A nanobody against an ArsR family transcriptional regulator

The nanobody covers a largely helical surface of an ArsR family transcriptional regulator from Epsilonproteobacteria, where hydrophobic side chains lie among charged and polar ones. All structures and binding effects described here are inferred by computation, and none is measured.

Target sequence: MDINKKVLLLAIYKKEPQEALLDVITMLEGSHLFTRKEGKKLLKELKEEDLINAAGLTVKGMVLAKNIEEEFKL

Starting nanobody: QLQLVESGGGLVQAGGSMRLSCAASGFIPNVIMGWHRQAPGKQRELVAKIWGGSTDYDDSVKGRFTISRDNTKNTVYLQMNSLKVEDTAVYYCAATEFSGSRLAEYWGQGTQVTVSS

This is the structural model for those sequences.
């Protein structure tokens, strides 16, 4: 999984319940990690991979995001 | 507080090479490390980032720049080859980490890279 998908998926996993997916993209753009255009493209890719839906993470997406979170802990 | 110190900038001829270093005061393998640049009159832009074993590059530098990390020295490098005049900028090392649902950013002071024709 490429770095941009990992960043976005983990950010969605950690988001506040009231935040929309586009709010997460705005945060990541504001932190200079990727552009809004890149973020929207990545959302499409994650939806195509059944990792997210309109409500946020799917069960598959939650498992993968949790593994990413654990991978980066020491 | 994570502190970052860049070094290695200077003057170089077009077509030349230069290596930037970013020494970090703390553990960086779990942190997104990046190089950004800001040319005069332009907005700061991401050039390259590294997180774990994964890297990403801006299209303008793909094939010419390589980001790497030496975890034993808590140091990130940017190898810049085939330099062009348009690569002239102040280069900043940045670290980004998750803090709950938010991101925390740490920035170095910057190092000037000037590419002469």
């Amino acid at each position: 999984m490429d770095i941009n998908k990992k960043v976005l998926l983990l950010a969605i996993y950690k988001k506040e319940p009231q935040e929309a997916l586009l709010d997460v993209i705005t945060m990541l753009e504001g932190s200079h990690l990727f552009t809004r255009k890149e973020g929207k493209k990545l959302l499409k890719e994650l939806k195509e991979e059944d990792l997210i839906n309109a409500a946020g993470l799917t069960v598959k997406g939650m498992v993968l995001a949790k593994n990413i979170e654990e991978e980066f802990k020491l | 507080q994570l502190q970052l110190v860049e070094s290695g900038g200077g003057l170089v001829q077009a077509g030349g090479s230069m290596r930037l270093s970013c020494a970090a005061s703390g553990f960086i393998p779990n942190v997104i490390m990046g190089w950004h640049r800001q040319a005069p009159g332009k907005q700061r832009e991401l050039v390259a980032k590294i997180w774990g074993g994964s890297t990403d590059y801006d299209d303008s530098v793909k094939g010419r720049f390589t980001i790497s990390r030496d975890n034993t020295k808590n140091t990130v490098y940017l190898q810049m080859n085939s330099l062009k005049v348009e690569d002239t900028a102040v280069y900043y090392c940045a670290a980004t980490e998750f803090s709950g649902s938010r991101l925390a950013e740490y920035w170095g002071q910057g190092t000037q890279v000037t590419v002469s024709s």

Numbering runs sequentially along each chain rather than following an antibody scheme. In the starting design, the first lead, CDR1 meets target L33, F72 and L74, while CDR2 sits around target I3 and N4. CDR3 reaches target residues from L10 to L33, and the framework rests against target H32. All mutations are in the binder.

Step 1. Two CDR3 mutations, S to D at position 101 and L to D at position 103, make predicted binding much weaker. In the current lead, S101 hydrogen-bonds to target E16, and L103 lies against target M27, L28 and S31. The variant cannot be placed reliably, but one carboxylate near a glutamate and another on a hydrophobic patch are plausible liabilities.

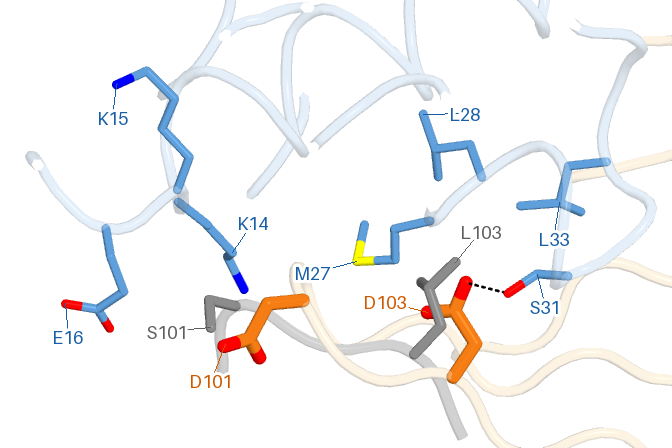
S to D at 101 and L to D at 103, with old side chains gray, new ones orange and target residues, including E16, M27 and L28, blue. These views use one predicted model apiece and draw its polar contacts as dashes; the description keeps to bonds found in a majority of the models.

Step 2. With N to H at position 30 and I to M at position 32, both in CDR1, computed binding goes down. H30 still touches target F72 but lacks the asparagine's hydrogen bond to its backbone, and M32 leaves target L33 for I3 and V7. Either loss could contribute.

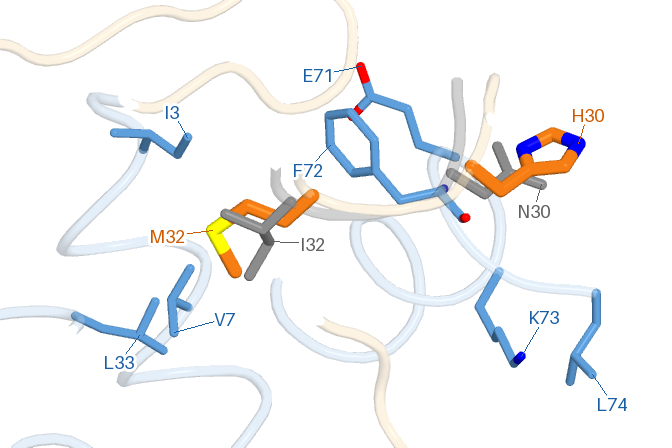
N to H at 30 and I to M at 32, with target I3, V7, L33 and F72.

Step 3. Pairing G to A at position 100 with L to D at position 103 is computed to be strongly unfavorable. G100 only grazes target K14 in the current lead, and the variant has no dependable binding geometry. Aspartate at 103, shared with step 1, is the likelier cause.

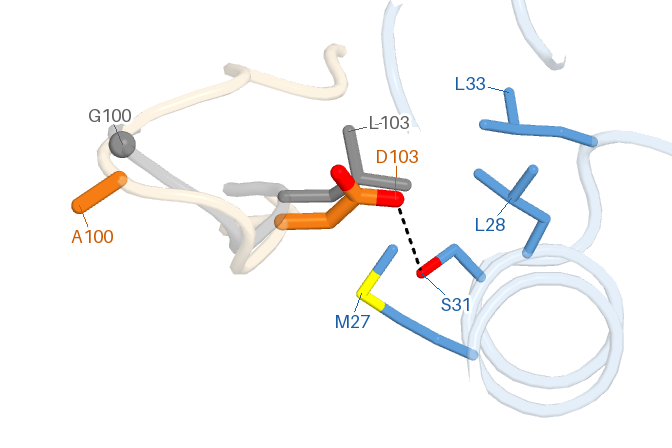
G to A at 100 and L to D at 103, with target M27, L28, S31 and L33.

Step 4. Predicted affinity is lower after W to V at position 51 in CDR2 and R to Y at position 102 in CDR3. The tryptophan spans target I3, K6, V7, L10, I68 and F72, of which valine reaches only I3 and F72. Tyrosine gives up the salt bridge to target E19, and binder N30 loses its hydrogen bond, so the cost cannot be assigned to one mutation.

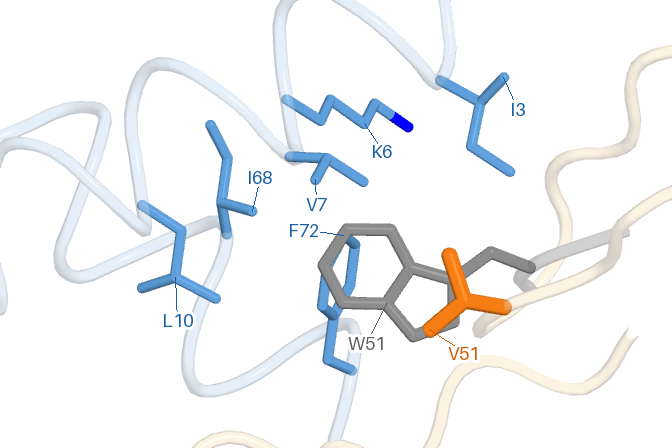
W to V at 51, with target I3, K6, V7, L10, I68 and F72.

Step 5. F to V at position 27 in CDR1 and S to D at position 54 in CDR2 leave predicted binding about the same, and neither is kept. The smaller V27 no longer reaches target L74. D54 forms a salt bridge with target K6 but also sits near target E71, where repulsion may offset the gain.

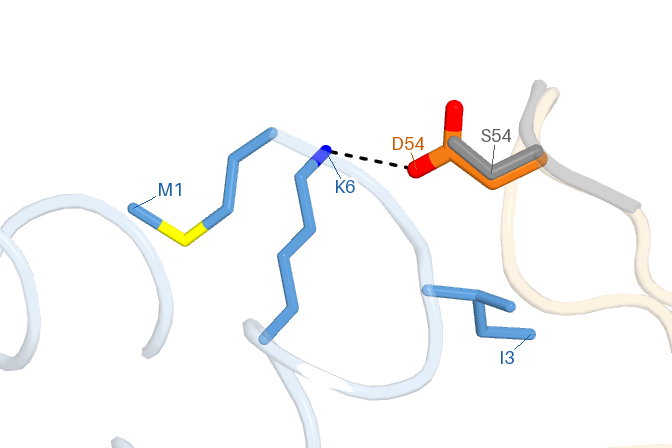
S to D at 54, with target M1, I3 and K6.

Step 6. The variant with N to M at position 30 and E to H at position 105 in CDR3 underperforms badly in silico. M30 lies against target F72 and K73, but its side chain cannot make the hydrogen bond to the backbone. H105 stays on target S31. Binder T96, R102 and L103 all lose packing, which suggests a less well seated CDR3.

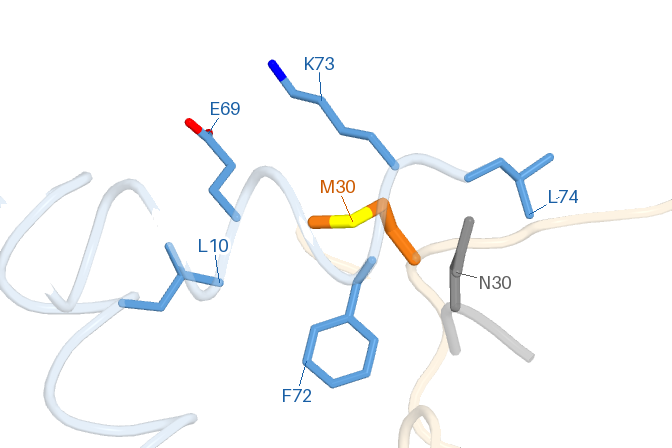
N to M at 30, with target F72, K73 and L74.

Step 7. Computed binding holds roughly level with P to S at position 29 in CDR1 and G to S at position 52 in CDR2, so the current lead stays. Either residue at 29 only brushes target F72. S52 adds a hydrogen bond to target E71 and contact with F72, perhaps balanced by binder R102 letting go of target E19 and M27.

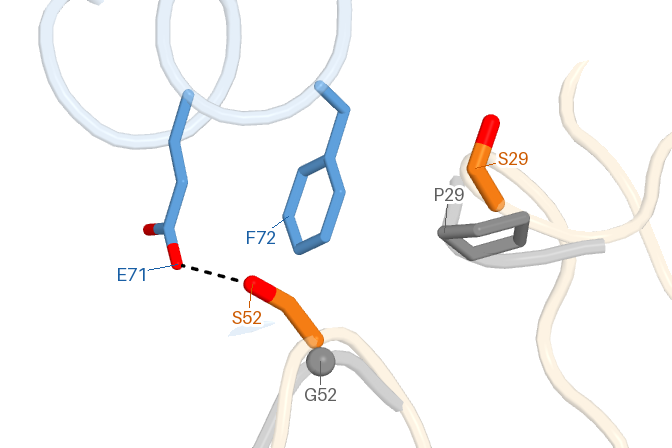
P to S at 29 and G to S at 52, with target E71 and F72.

Step 8. F to L at position 98 and L to I at position 103, both in CDR3, send computed binding sharply down. F98 rests on target L10, A11 and K14, whereas leucine only skims the surface. I103 keeps the same partners as L103, though R102 loses its salt bridge. The missing aromatic ring is the more probable cause.

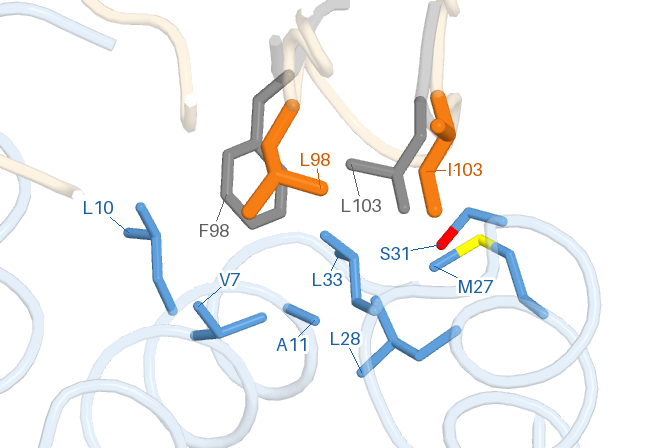
F to L at 98 and L to I at 103, with target L10, A11, M27 and L28.

Step 9. Predicted binding is weaker with D to L at position 56 in CDR2 and S to Y at position 101. Leucine cannot replace the aspartate's hydrogen bond to target N4. Tyrosine moves its hydrogen bond from target E16 to E19 and spreads over target K14, K15 and M27, but this wider coverage apparently does not make up for the losses.

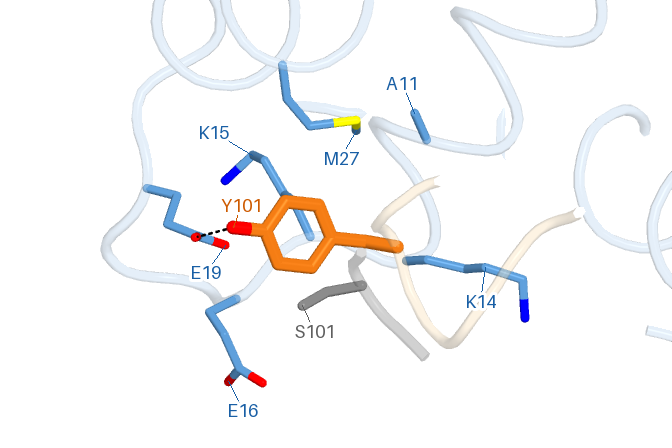
S to Y at 101, with target K14, K15, E16, E19 and M27.

Step 10. I to W at position 32 and L to K at position 103 give much lower predicted affinity. K103 hydrogen-bonds to target S31 but leaves target L28, consistent with charge suiting this patch poorly. The bulky W32 adds contact with target S31 and may displace its neighbors, since binder T96 loses target L33 and binder N30 loses its hydrogen bond.

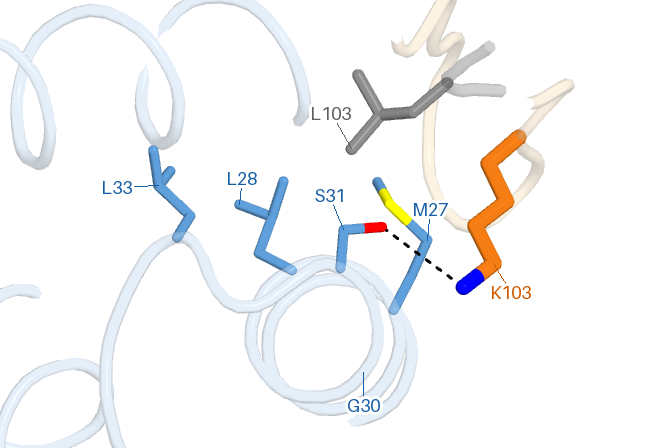
L to K at 103, with target M27, L28 and S31.

Step 11. V to K at position 31 in CDR1 and S to M at position 54 make predicted binding stronger, and this variant becomes the current lead. Position 31 has no lasting target contact before or after. M54 keeps target I3 and extends to target K6, so added packing by the longer nonpolar side chain is a reasonable explanation, though K31 could act indirectly.

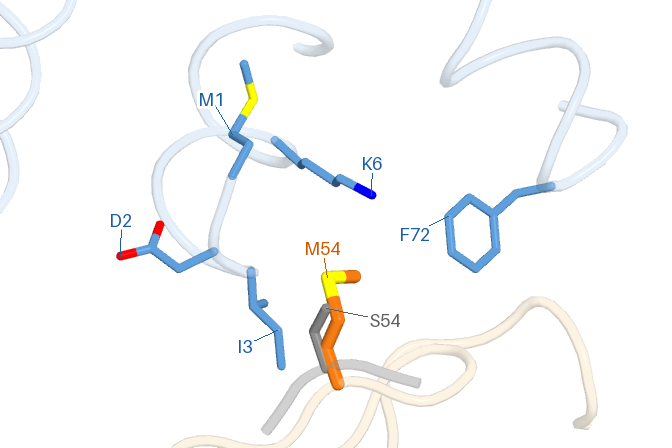
S to M at 54, with target D2, I3, K6 and F72.

Step 12. With P to S at position 29 and W to V at position 51, the design outperforms the current lead in silico and replaces it, retaining K31 and M54. S29 lightly touches target F72 and K73. V51 gives up target K6 and V7 but gains L74, while binder I32 picks up target V7 and L74 and binder N30 meets target K73. This repacking seems to outweigh some lost CDR3 contacts. The contrast with valine in step 4 may reflect the retained R102 or the changes at 29, 31 and 54.

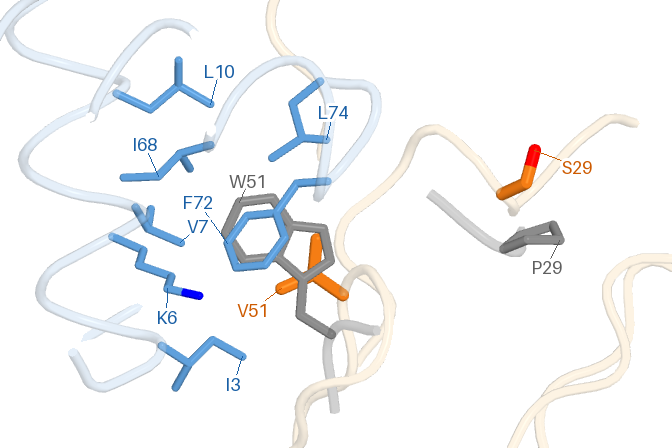
P to S at 29 and W to V at 51, with target I3, V7, F72 and L74.

Step 13. Computed binding drops steeply after D to I at position 56 and R to E at position 102. I56 keeps target I3 but loses the hydrogen bond to target N4. Reversing the charge at 102 removes the salt bridge with target E19. Both polar links disappear together, so their separate worth is unknown.

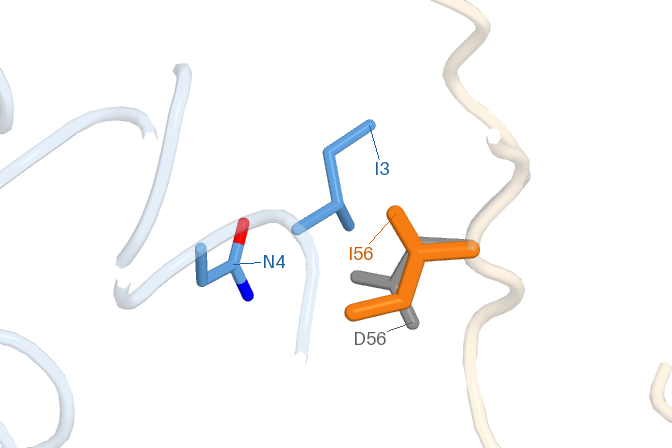
D to I at 56, with target I3 and N4.

Step 14. K to W at position 31 together with V to S at position 51 is computed to be highly unfavorable. W31 finds no stable partner on the target. S51 keeps target I3 but loses F72 and L74, and binder I32 and M54 also shed contacts there. Serine is probably too small and polar for this hydrophobic cluster.

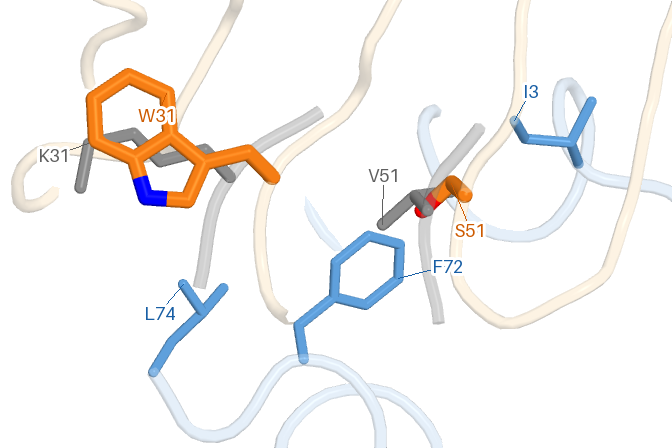
K to W at 31 and V to S at 51, with target I3, F72 and L74.

Step 15. Predicted affinity is essentially unchanged by S to Y at position 101 and E to D at position 105, and neither is carried forward. Y101 keeps target K15 and E16 and adds E19. The shorter D105 preserves the hydrogen bond to target S31, so both replacements appear to do the existing job.

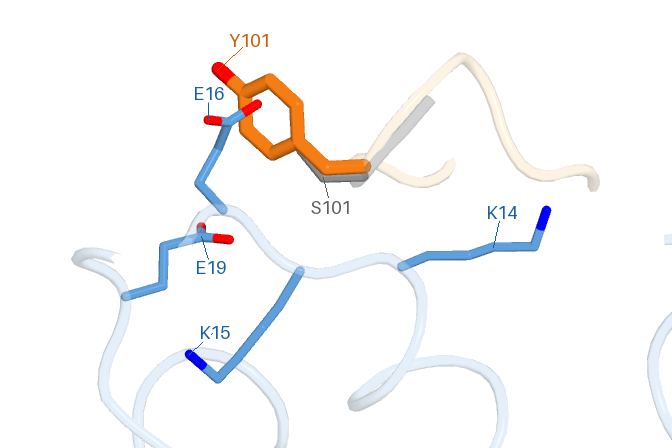
S to Y at 101, with target K14, K15, E16 and E19.

Step 16. The combination of V to W at position 51 and L to I at position 103 underperforms in silico. Tryptophan regains target K6 and V7 but loses L74, and the contacts that binder N30 and I32 acquire in step 12 vanish. I103 keeps target M27 and L28 and adds S31. This suggests valine fits the present background better, although isoleucine may carry its own cost.

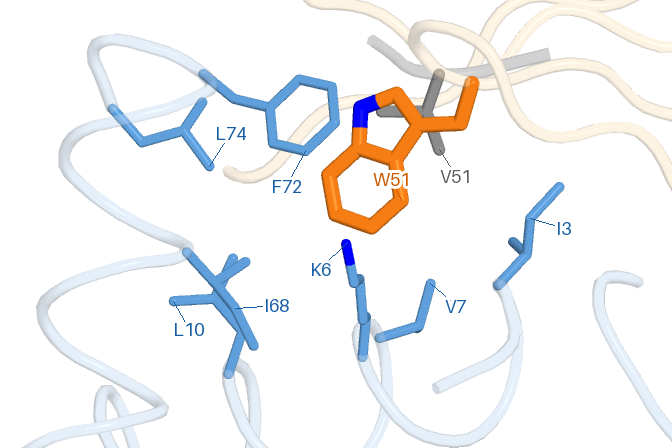
V to W at 51, with target I3, K6, V7, F72 and L74.

Step 17. K to V at position 49 in CDR2 and S to Q at position 101 leave predicted binding far weaker. K49 hydrogen-bonds to target N4 and the backbone of target L33, and valine can do neither. Q101 keeps its neighbors and gains a hydrogen bond to target E16, which points to the lost lysine as the main problem.

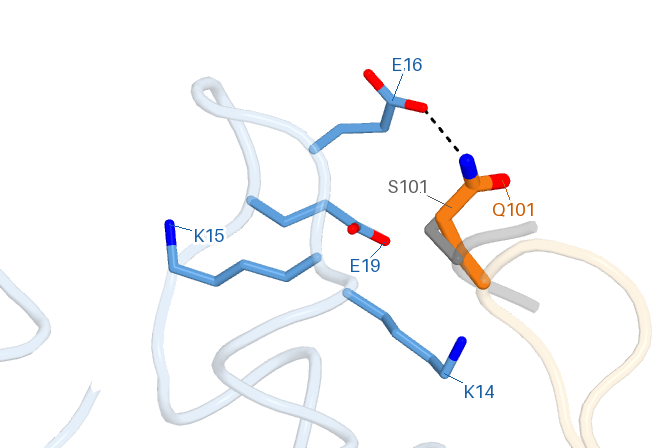
S to Q at 101, with target K14, K15, E16 and E19.

The best design is the one from step 12, with a confidently modelled interface and much stronger predicted binding than the start. It carries P to S at position 29, V to K at position 31, W to V at position 51 and S to M at position 54.

Final nanobody: QLQLVESGGGLVQAGGSMRLSCAASGFISNKIMGWHRQAPGKQRELVAKIVGGMTDYDDSVKGRFTISRDNTKNTVYLQMNSLKVEDTAVYYCAATEFSGSRLAEYWGQGTQVTVSS

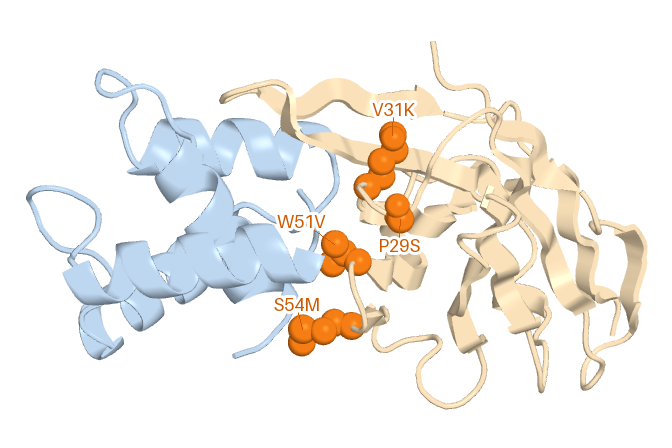
The final complex, with the target pale blue, the binder pale orange and the side chains that differ from the start as orange spheres.

Because mutations come in pairs, preferences at single positions remain inferences. The predictions favor close nonpolar packing over target I3, V7, F72 and L74, supplied jointly by binder I32, V51 and M54. In CDR3 they favor an aromatic ring at 98 against target L10, A11 and K14, and leucine at 103 against target M27 and L28. The favored polar links join binder K49 and D56 to target N4, binder K49 to the target L33 backbone, and binder R102 to target E19. Binder positions 101 and 105 allow some latitude, accepting tyrosine and aspartate together.

The predictions argue against either charge at binder position 103, a smaller aliphatic residue at 98, serine at 51, nonpolar replacements at 49 or 56, and giving up N30 or R102.